The target is a nucleotidyltransferase family protein from Ignavibacteria.

Target sequence: MDKTEIQYLLKKNMHKLESMFGVTNIGLFGSYARDENNEQSDIDIVVEVMGADLFLMASLKNYLENIFQKKVDIVRLRKNMNNLLKKRIEQNALYVR

Starting binder sequence: MKSWKERFRELLMANSPEEVRKLYYKFLKELGRKVPDEIADEMIKKFSKLPKILKKFSEKKAKKIVDEVIEKADEDEGIEGVEELVKSAAKKIQ

The two are predicted to dock like this:
Amino acid sequence: MDKTEIQYLLKKNMHKLESMFGVTNIGLFGSYARDENNEQSDIDIVVEVMGADLFLMASLKNYLENIFQKKVDIVRLRKNMNNLLKKRIEQNALYVR
Amino acid sequence: MKSWKERFRELLMANSPEEVRKLYYKFLKELGRKVPDEIADEMIKKFSKLPKILKKFSEKKAKKIVDEVIEKADEDEGIEGVEELVKSAAKKIQ
């Protein structure tokens, strides 16, 4: 599975992600976005959501892991997030919409 | 609307998988979300592991574990992260 396939699957499922989990924006970042992934790499996903909640975030993570059949790490964009992480996401995230 | 911490506390104190199912659907309704039953079934199985761990403790100890987990948990935590927090808090208090 490569970044093109991941982006396709995210785009294909965007309507479901919005209705089930409140996702308003979603993207790929990290090693998969840079084509530096290996078989041990987790898929790093950045999201913007309406009304974040542990139940919804856990359900979203599980849903994406079933689609990708790989471990997914989700980072939610927040105003108070770590500045270095924010810059890294801004520099290499591949958003779909 | 309840905070996510209040919802999560109710889940951790659930007495059965049947109660976890009722809570999961109740919380989705409160959040204005709907998921297919097959997704819900999978999540209910995973969430049900948490109160199962807590039932091994007295009510007093279980409440202390829940308090510590709620303090440390983040709304972006995955199920694995929450499970680790529960297990870690349980070892500390045991």
């Amino acid at each position: 599975m490569d970044k093109t396939e991941i982006q396709y699957l995210l785009k294909k499922n965007m309507h479901k992600l919005e209705s089930m989990f409140g996702v308003t924006n979603i993207g790929l970042f990290g090693s998969y976005a840079r084509d530096e992934n290996n078989e041990q790499s987790d898929i790093d996903i950045v999201v913007e959501v309406m009304g974040a909640d542990l139940f919804l975030m856990a359900s979203l993570k599980n849903y994406l892991e079933n689609i990708f059949q790989k471990k997914v790490d989700i980072v939610r964009l927040r105003k108070n997030m770590n500045n270095l992480l924010k810059k890294r996401i801004e520099q290499n995230a591949l958003y779909v919409r | 609307m309840k905070s996510w911490k209040e919802r999560f506390r109710e889940l951790l104190m659930a007495n059965s998988p049947e109660e976890v199912r009722k809570l999961y659907y109740k919380f989705l309704k409160e959040l204005g979300r709907k998921v297919p039953d097959e997704i819900a079934d999978e999540m209910i199985k995973k969430f049900s592991k948490l109160p199962k761990i807590l039932k091994k403790f007295s009510e007093k100890k279980a409440k202390k574990i829940v308090d510590e987990v709620i303090e440390k948990a983040d709304e972006d935590e995955g199920i694995e992260g929450v499970e680790e927090l529960v297990k870690s808090a349980a070892k500390k208090i045991q």

All structures here are computed rather than measured, as is every verdict on whether an edit helps, harms or preserves binding.

## Variant 1

Q: Is the binder with Asp74Ile, Glu75Gln and Asp76Glu predicted to bind more strongly or more weakly?

A: Much more weakly, so the starting design remains the parent, the best design so far. Its acidic loop forms salt bridges from Asp74 and Asp76 to target Arg78, and from Glu75 and Asp76 to target Arg76. The variant cannot be placed reliably on the target. Removing two negative charges opposite these arginines may contribute.

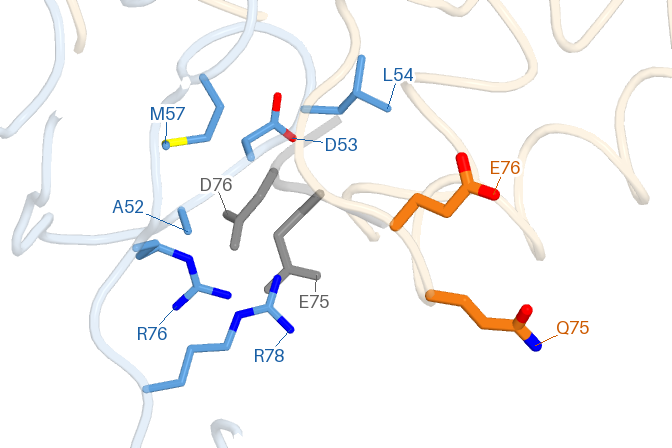
Glu75Gln and Asp76Glu, laid onto the parent's pose near target Arg76 and Arg78, with old side chains gray, new ones orange and target residues blue. Only one of the repeated predictions is pictured each time, with dashes for its possible hydrogen bonds; some don't hold up in repeat predictions, and the text doesn't count them.

## Variant 2

Q: With Glu42Phe and Glu77Gly, would you expect a stronger or weaker binder?

A: A far weaker one is predicted. Glu42, in the binder's third helix, hydrogen-bonds to target Asn62 and Asn66, whereas phenylalanine has no polar group and only rests against Asn62. Binder Lys46 also loses its hydrogen bond to that residue. Loop residue Glu77 only grazed target Leu54, but glycine could loosen the loop, so either edit may matter.

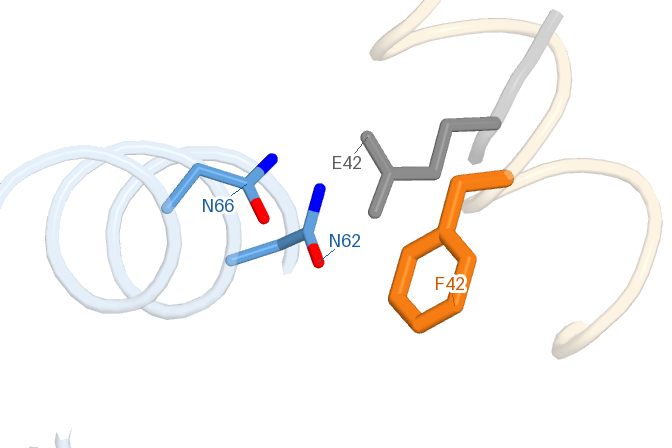
Glu42Phe beside target Asn62 and Asn66.

## Variant 3

Q: Is predicted binding lost with Ala73Val, Asp74Ser and Glu75Gln?

A: Yes, it declines sharply. In the binder's loop, Val73 gains a contact with target Leu54, but Ser74 and Gln75 make no lasting contact where the acids paired with target Arg78 and Arg76. The new hydrophobic contact apparently cannot make up for the losses.

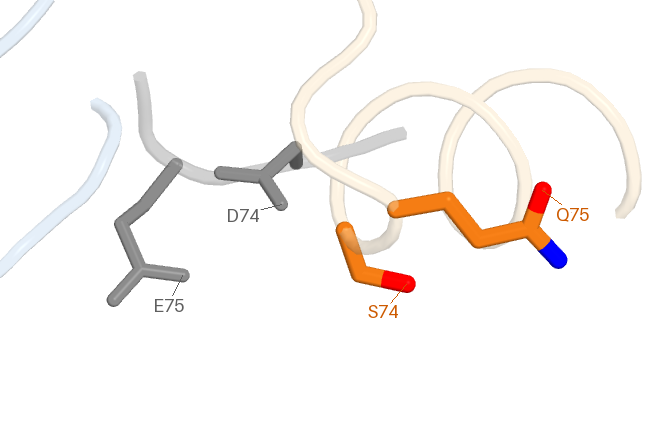
Glu75Gln and Asp74Ser, with the old binder laid onto the new pose and no target residue near enough to draw.

## Variant 4

Q: Could you tell me whether Leu31Val, Asp74Glu and Glu77Arg weaken or strengthen the modelled grip?

A: They weaken it. Leu31, in the binder's second helix, lies against target Asp53 and Leu56, which the shorter valine hardly reaches. Glu74 keeps its charge but loses the salt bridge to target Arg78, and Arg77 merely brushes target Leu54. Binder Arg33 and Val35 also lose contact with target Met20.

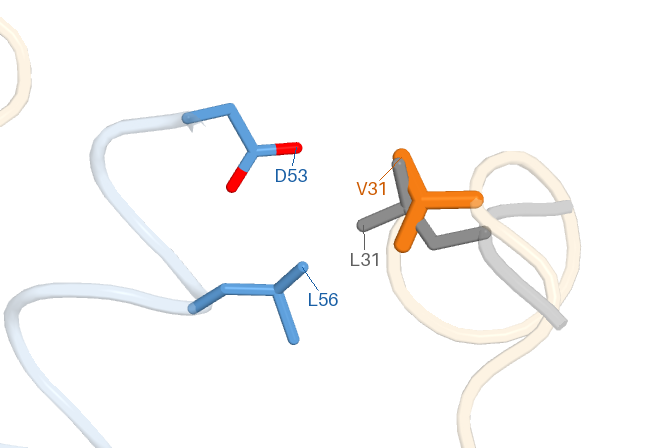
Leu31Val beside target Asp53 and Leu56.

## Variant 5

Q: Is predicted binding lower or higher after Lys46Gln?

A: Lower. Lys46, in the binder's third helix, lies against target Asn62 and hydrogen-bonds to it, while glutamine makes no stable contact. Binder Glu42, one turn away, also loses its hydrogen bonds to target Asn62 and Asn66. The long, positive lysine may help hold this polar cluster together.

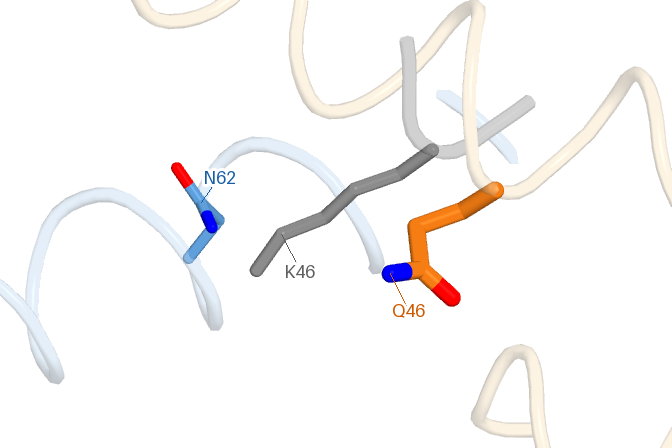
Lys46Gln beside target Asn62.

## Variant 6

Q: I need a binder predicted to be at least as good as the parent. Does Glu42Gln clear that bar?

A: Yes, it roughly matches the parent, which stays in place. Glutamine has the same reach as glutamate and keeps the hydrogen bonds to target Asn62 and Asn66. These neutral partners appear to need hydrogen bonding rather than a negative charge.

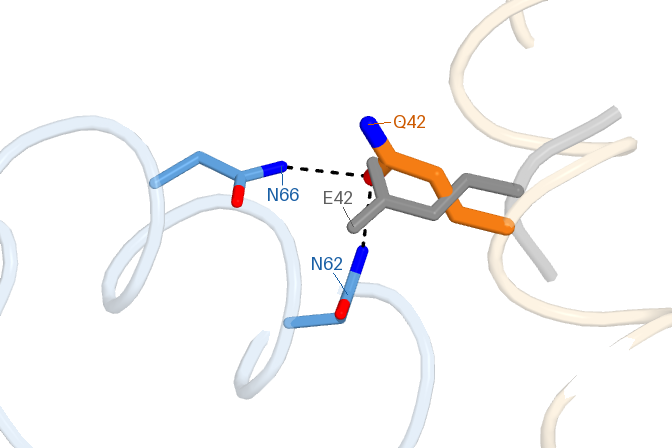
Glu42Gln beside target Asn62 and Asn66.

## Variant 7

Q: Are Leu31Trp, Glu42Tyr and Glu80Gln predicted to strengthen or weaken binding?

A: To weaken it greatly, leaving no dependable model of the complex. Large rings replace the leucine against target Asp53 and Leu56 and the glutamate bonded to target Asn62 and Asn66. In the binder's fifth helix, Gln80 lacks the charge that paired with target Lys71. The individual effects cannot be separated.

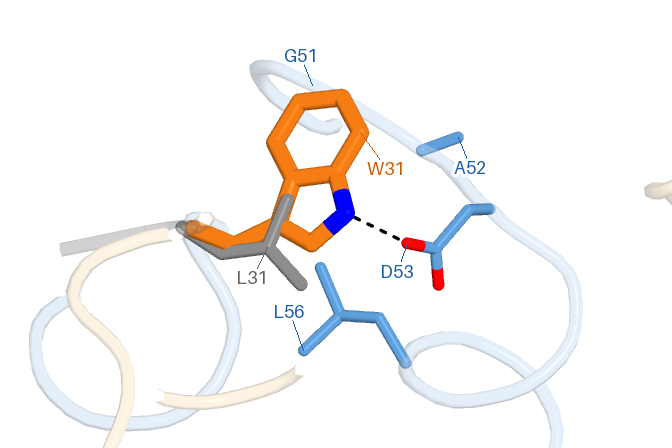
Leu31Trp near target Asp53 and Leu56.

## Variant 8

Q: With Arg33Thr and Met43Gln, would you expect a stronger or weaker binder?

A: A much weaker one is predicted, with an uncertain position on the target. In the parent, loop residue Arg33 stretches across target Met20, Phe21 and Leu56, and Met43 in the third helix covers target Ala58, Ser59 and Asn62. Threonine is much shorter and glutamine more polar, so either could spoil the packing.

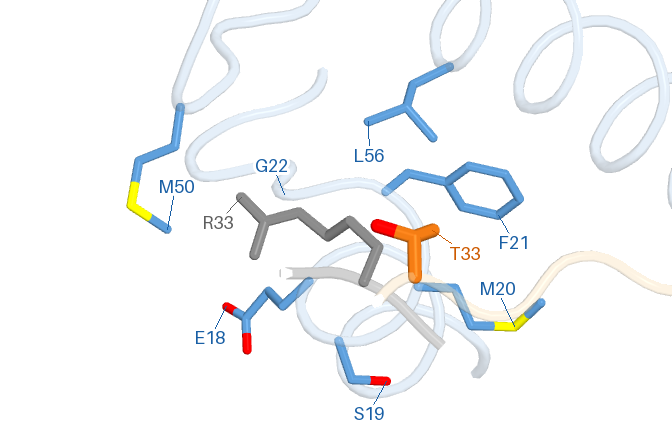
Arg33Thr near target Met20, Phe21 and Leu56.

## Variant 9

Q: Is predicted binding lost with Phe27Leu and Arg33Tyr?

A: Yes, it falls steeply, and no trustworthy pose emerges. Phe27, in the binder's second helix, meets target Phe55, and leucine offers less surface there. Tyrosine puts a rigid ring where flexible Arg33 lay along target Met20, Phe21 and Leu56. Both replacements of Arg33 have fared badly, though each came with another edit.

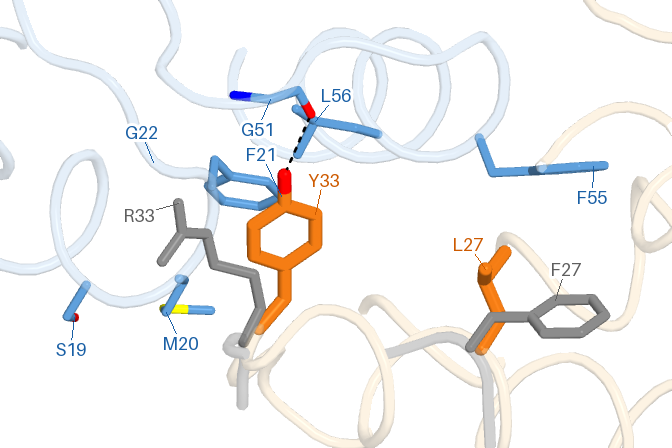
Arg33Tyr and Phe27Leu near target Met20, Phe21, Phe55 and Leu56.

## Variant 10

Q: Could you tell me whether Ile39Val weakens or strengthens the modelled grip?

A: It strengthens it, and this variant becomes the parent. Ile39, in the binder's third helix, touches target Met20 and Tyr63. Valine, one carbon smaller, keeps only the Tyr63 contact. It may fit more comfortably, but the contacts alone do not explain the gain.

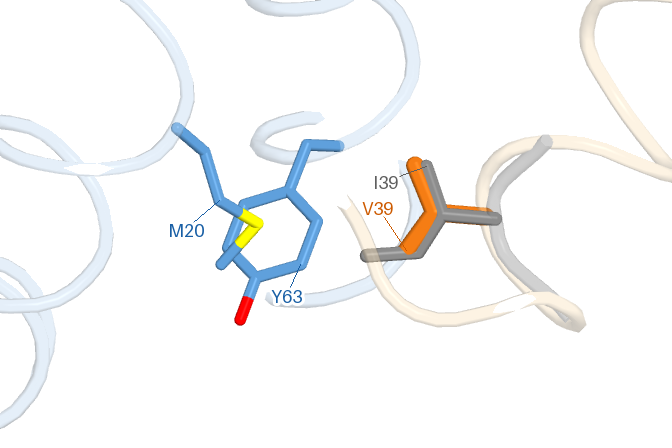
Ile39Val beside target Met20 and Tyr63.

## Variant 11

Q: Is predicted binding lower or higher after Arg7Leu?

A: Lower. Arg7, in the binder's first helix, forms a salt bridge with target Asp53, whereas leucine only skims target Phe55. Binder Arg33 takes up a bridge to Asp53, but binder Leu31 loses its contacts with target Asp53 and Leu56. The original charge pair seems to support the surrounding packing.

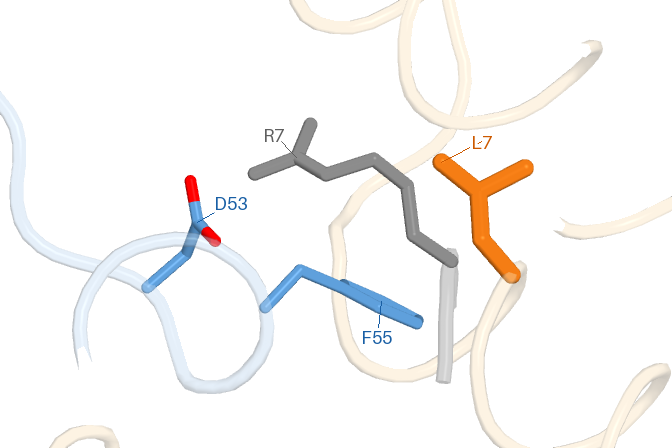
Arg7Leu beside target Asp53 and Phe55.

## Variant 12

Q: I need a binder predicted to match or beat the parent. Do Leu11Phe, Leu31Lys and Glu75Pro clear that bar?

A: No, they fall far short. Phe11, in the binder's first helix, contacts target Phe55 as leucine did. Lys31 exchanges packing for a salt bridge to target Asp53 and a hydrogen bond to the backbone of target Gly51. Pro75 meets target Asp53 and Leu54 but gives up the bridge to target Arg76. New polar contacts do not guarantee a better prediction.

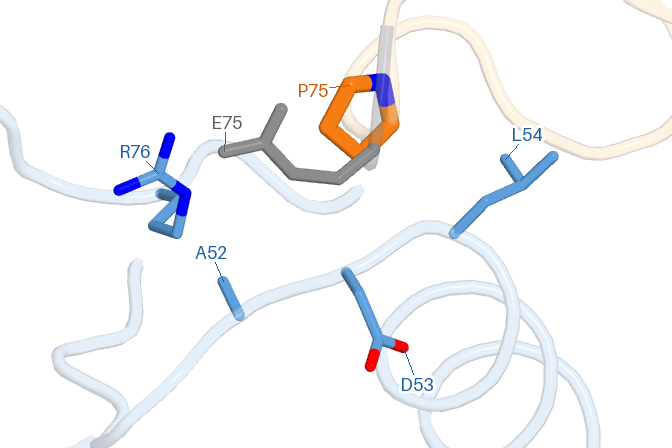
Glu75Pro near target Ala52, Asp53, Leu54 and Arg76.

## Variant 13

Q: Are Phe8Leu, Glu75Pro and Gly78Ser predicted to strengthen or weaken binding?

A: To strengthen it, and all three pass into the new parent. Pro75 loses the salt bridge to target Arg76 but sits against target Ala52, and its backbone hydrogen-bonds to that of target Leu54. Leu8, in the first helix, touches target Leu54 and Phe55 more lightly than phenylalanine did, and Ser78, like glycine, makes no persistent contact. A stiffer binder loop might help, though no edit is isolated. Position 75 evidently can do without an acid.

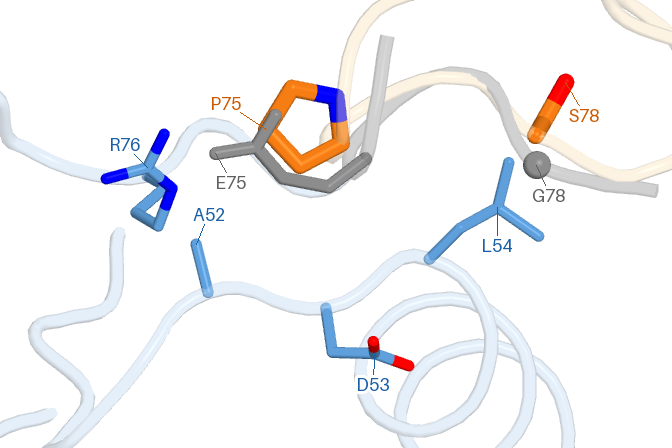
Glu75Pro and Gly78Ser near target Ala52, Asp53, Leu54 and Arg76.

## Variant 14

Q: With Leu11Phe and Glu42Gln, would you expect a stronger or weaker binder?

A: A far weaker one is predicted. Gln42 keeps its hydrogen bonds to target Asn62 and Asn66, and Phe11 still meets target Phe55, but binder Trp4 loses contact with target Asp53 and Leu54. Since Glu42Gln alone was neutral in an earlier parent, suspicion falls on Phe11, whose bulk may displace the first helix.

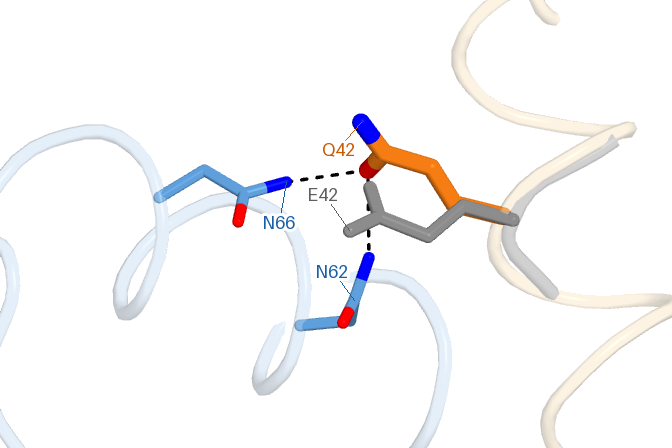
Glu42Gln beside target Asn62 and Asn66.

## Variant 15

Q: Is predicted binding lost with Leu31Tyr and Glu42Leu?

A: Yes, it declines. Tyr31 keeps leucine's contacts with target Asp53 and Leu56, reaches target Gly51 and adds a hydrogen bond to Asp53. However, Leu42 cannot hydrogen-bond to target Asn62 or Asn66, and binder Arg33 loses its hold on target Leu56 and the Glu18 backbone. These losses probably outweigh the additions.

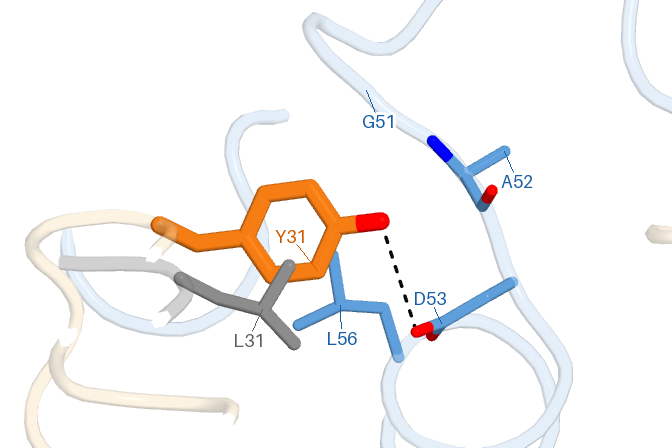
Leu31Tyr beside target Gly51, Asp53 and Leu56.

## Variant 16

Q: Could you tell me whether Leu8Met, Lys46Ser and Pro75Val weaken or strengthen the modelled grip?

A: They weaken it considerably. Met8 settles against target Leu54, and Val75 contacts target Ala52 and Asp53 but lacks proline's backbone hydrogen bond. Ser46 no longer reaches target Asn62, and binder Glu42 loses both its hydrogen bonds. That echoes Lys46Gln, making the lysine's removal a likely contributor.

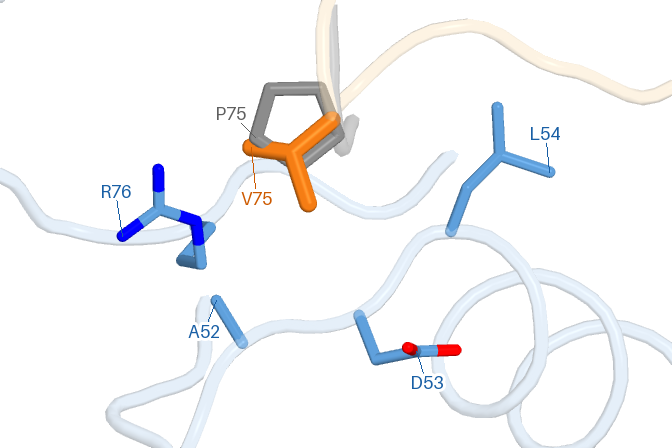
Pro75Val near target Ala52, Asp53 and Leu54.

## Variant 17

Q: Is predicted binding lower or higher after Phe27Val and Phe47Leu?

A: Neither; it is essentially the same, and the parent is kept. Val27 and Leu47, in the binder's second and third helices, both still contact target Phe55. Position 47 loses target Ala58, while binder Leu23 joins in against Phe55. Smaller hydrophobic side chains seem adequate here, which also points toward Arg33Tyr as the larger problem in variant 9.

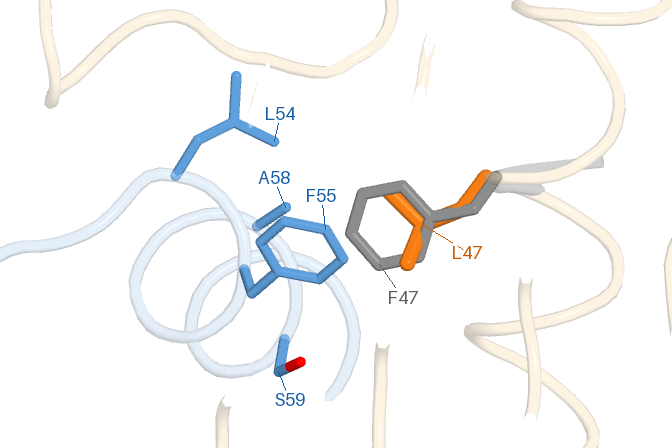
Phe47Leu near target Phe55 and Ala58.

## Variant 18

Q: I need a binder predicted to be no worse than the parent. Do Glu42Asn and Met43His clear that bar?

A: No, they miss by a wide margin, and the complex cannot be modelled with confidence. Asn42 may be too short to span target Asn62 and Asn66. Histidine puts a polar ring where flexible methionine fitted against target Ala58, Ser59 and Asn62. Either could be responsible.

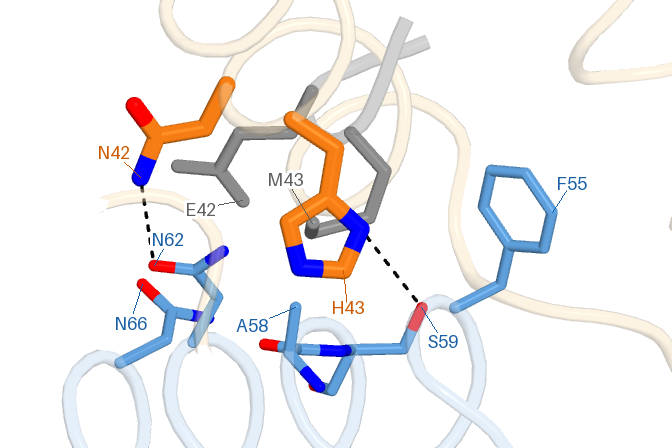
Met43His and Glu42Asn near target Ala58, Ser59, Asn62 and Asn66.

## Variant 19

Q: Are Glu42Gln and Pro75Ile predicted to strengthen or weaken binding?

A: To strengthen it, and both are kept. Gln42 preserves the hydrogen bonds to target Asn62 and Asn66. Ile75 gives up the backbone bond to target Leu54 but packs against target Ala52 and Asp53. Binder Leu8 now sits against target Phe55 and binder Arg33 bonds to the target's Met50 backbone, while binder Asp74 loses its salt bridge. Glu42Gln was neutral earlier, so isoleucine is the likelier source of the gain, though it was not tested alone.

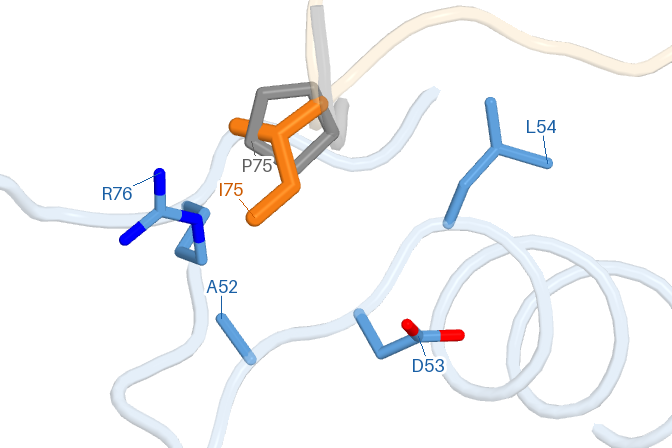
Pro75Ile near target Ala52, Asp53 and Leu54.

## What the target wants

Variant 19 is the best design overall, with a confidently modelled interface and predicted binding far better than at the start. It carries Phe8Leu, Ile39Val, Glu42Gln, Glu75Ile and Gly78Ser.

Final binder sequence: MKSWKERLRELLMANSPEEVRKLYYKFLKELGRKVPDEVADQMIKKFSKLPKILKKFSEKKAKKIVDEVIEKADIDESIEGVEELVKSAAKKIQ

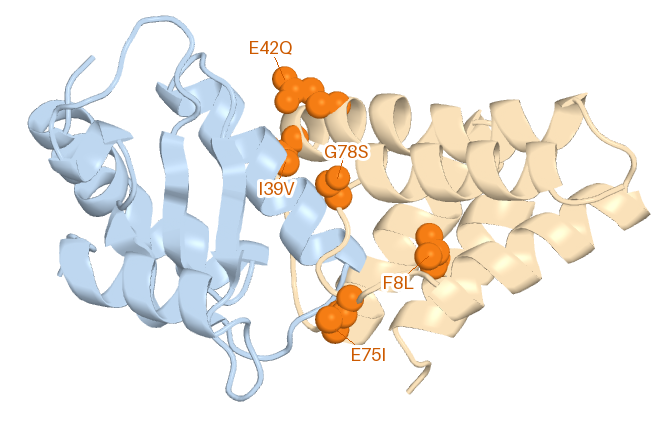
The final complex, with the target pale blue, the binder pale orange and side chains that differ from the start as orange spheres.

The predictions favor hydrophobic cover for target Leu54, Phe55, Leu56 and Ala58, supplied by binder positions 4, 8, 11, 27, 31, 43, 47 and 79. Moderate size often suffices: leucine serves at 8, 11 and 31, and the rings at 27 and 47 can shrink together. Valine is preferred to isoleucine at 39, against target Tyr63, and isoleucine suits 75, against target Ala52 and Asp53.

Around this patch, they favor long polar side chains on the binder: Arg7 for target Asp53, Arg33 across target Met20, Phe21 and Leu56, and glutamine or glutamate at 42, supported by Lys46, for target Asn62 and Asn66. The final model also retains binder Tyr24 bonded to target Ser59, and binder Asp76 paired with target Arg76 and Arg78.

The clearest things to avoid are Arg7Leu and Lys46Gln, each of which lowers predicted binding alone. Combined edits also argue, less directly, against phenylalanine at 11, replacing Leu31, Arg33 or Met43, short or hydrophobic residues at 42, and removing the acids at 74 and 75 together.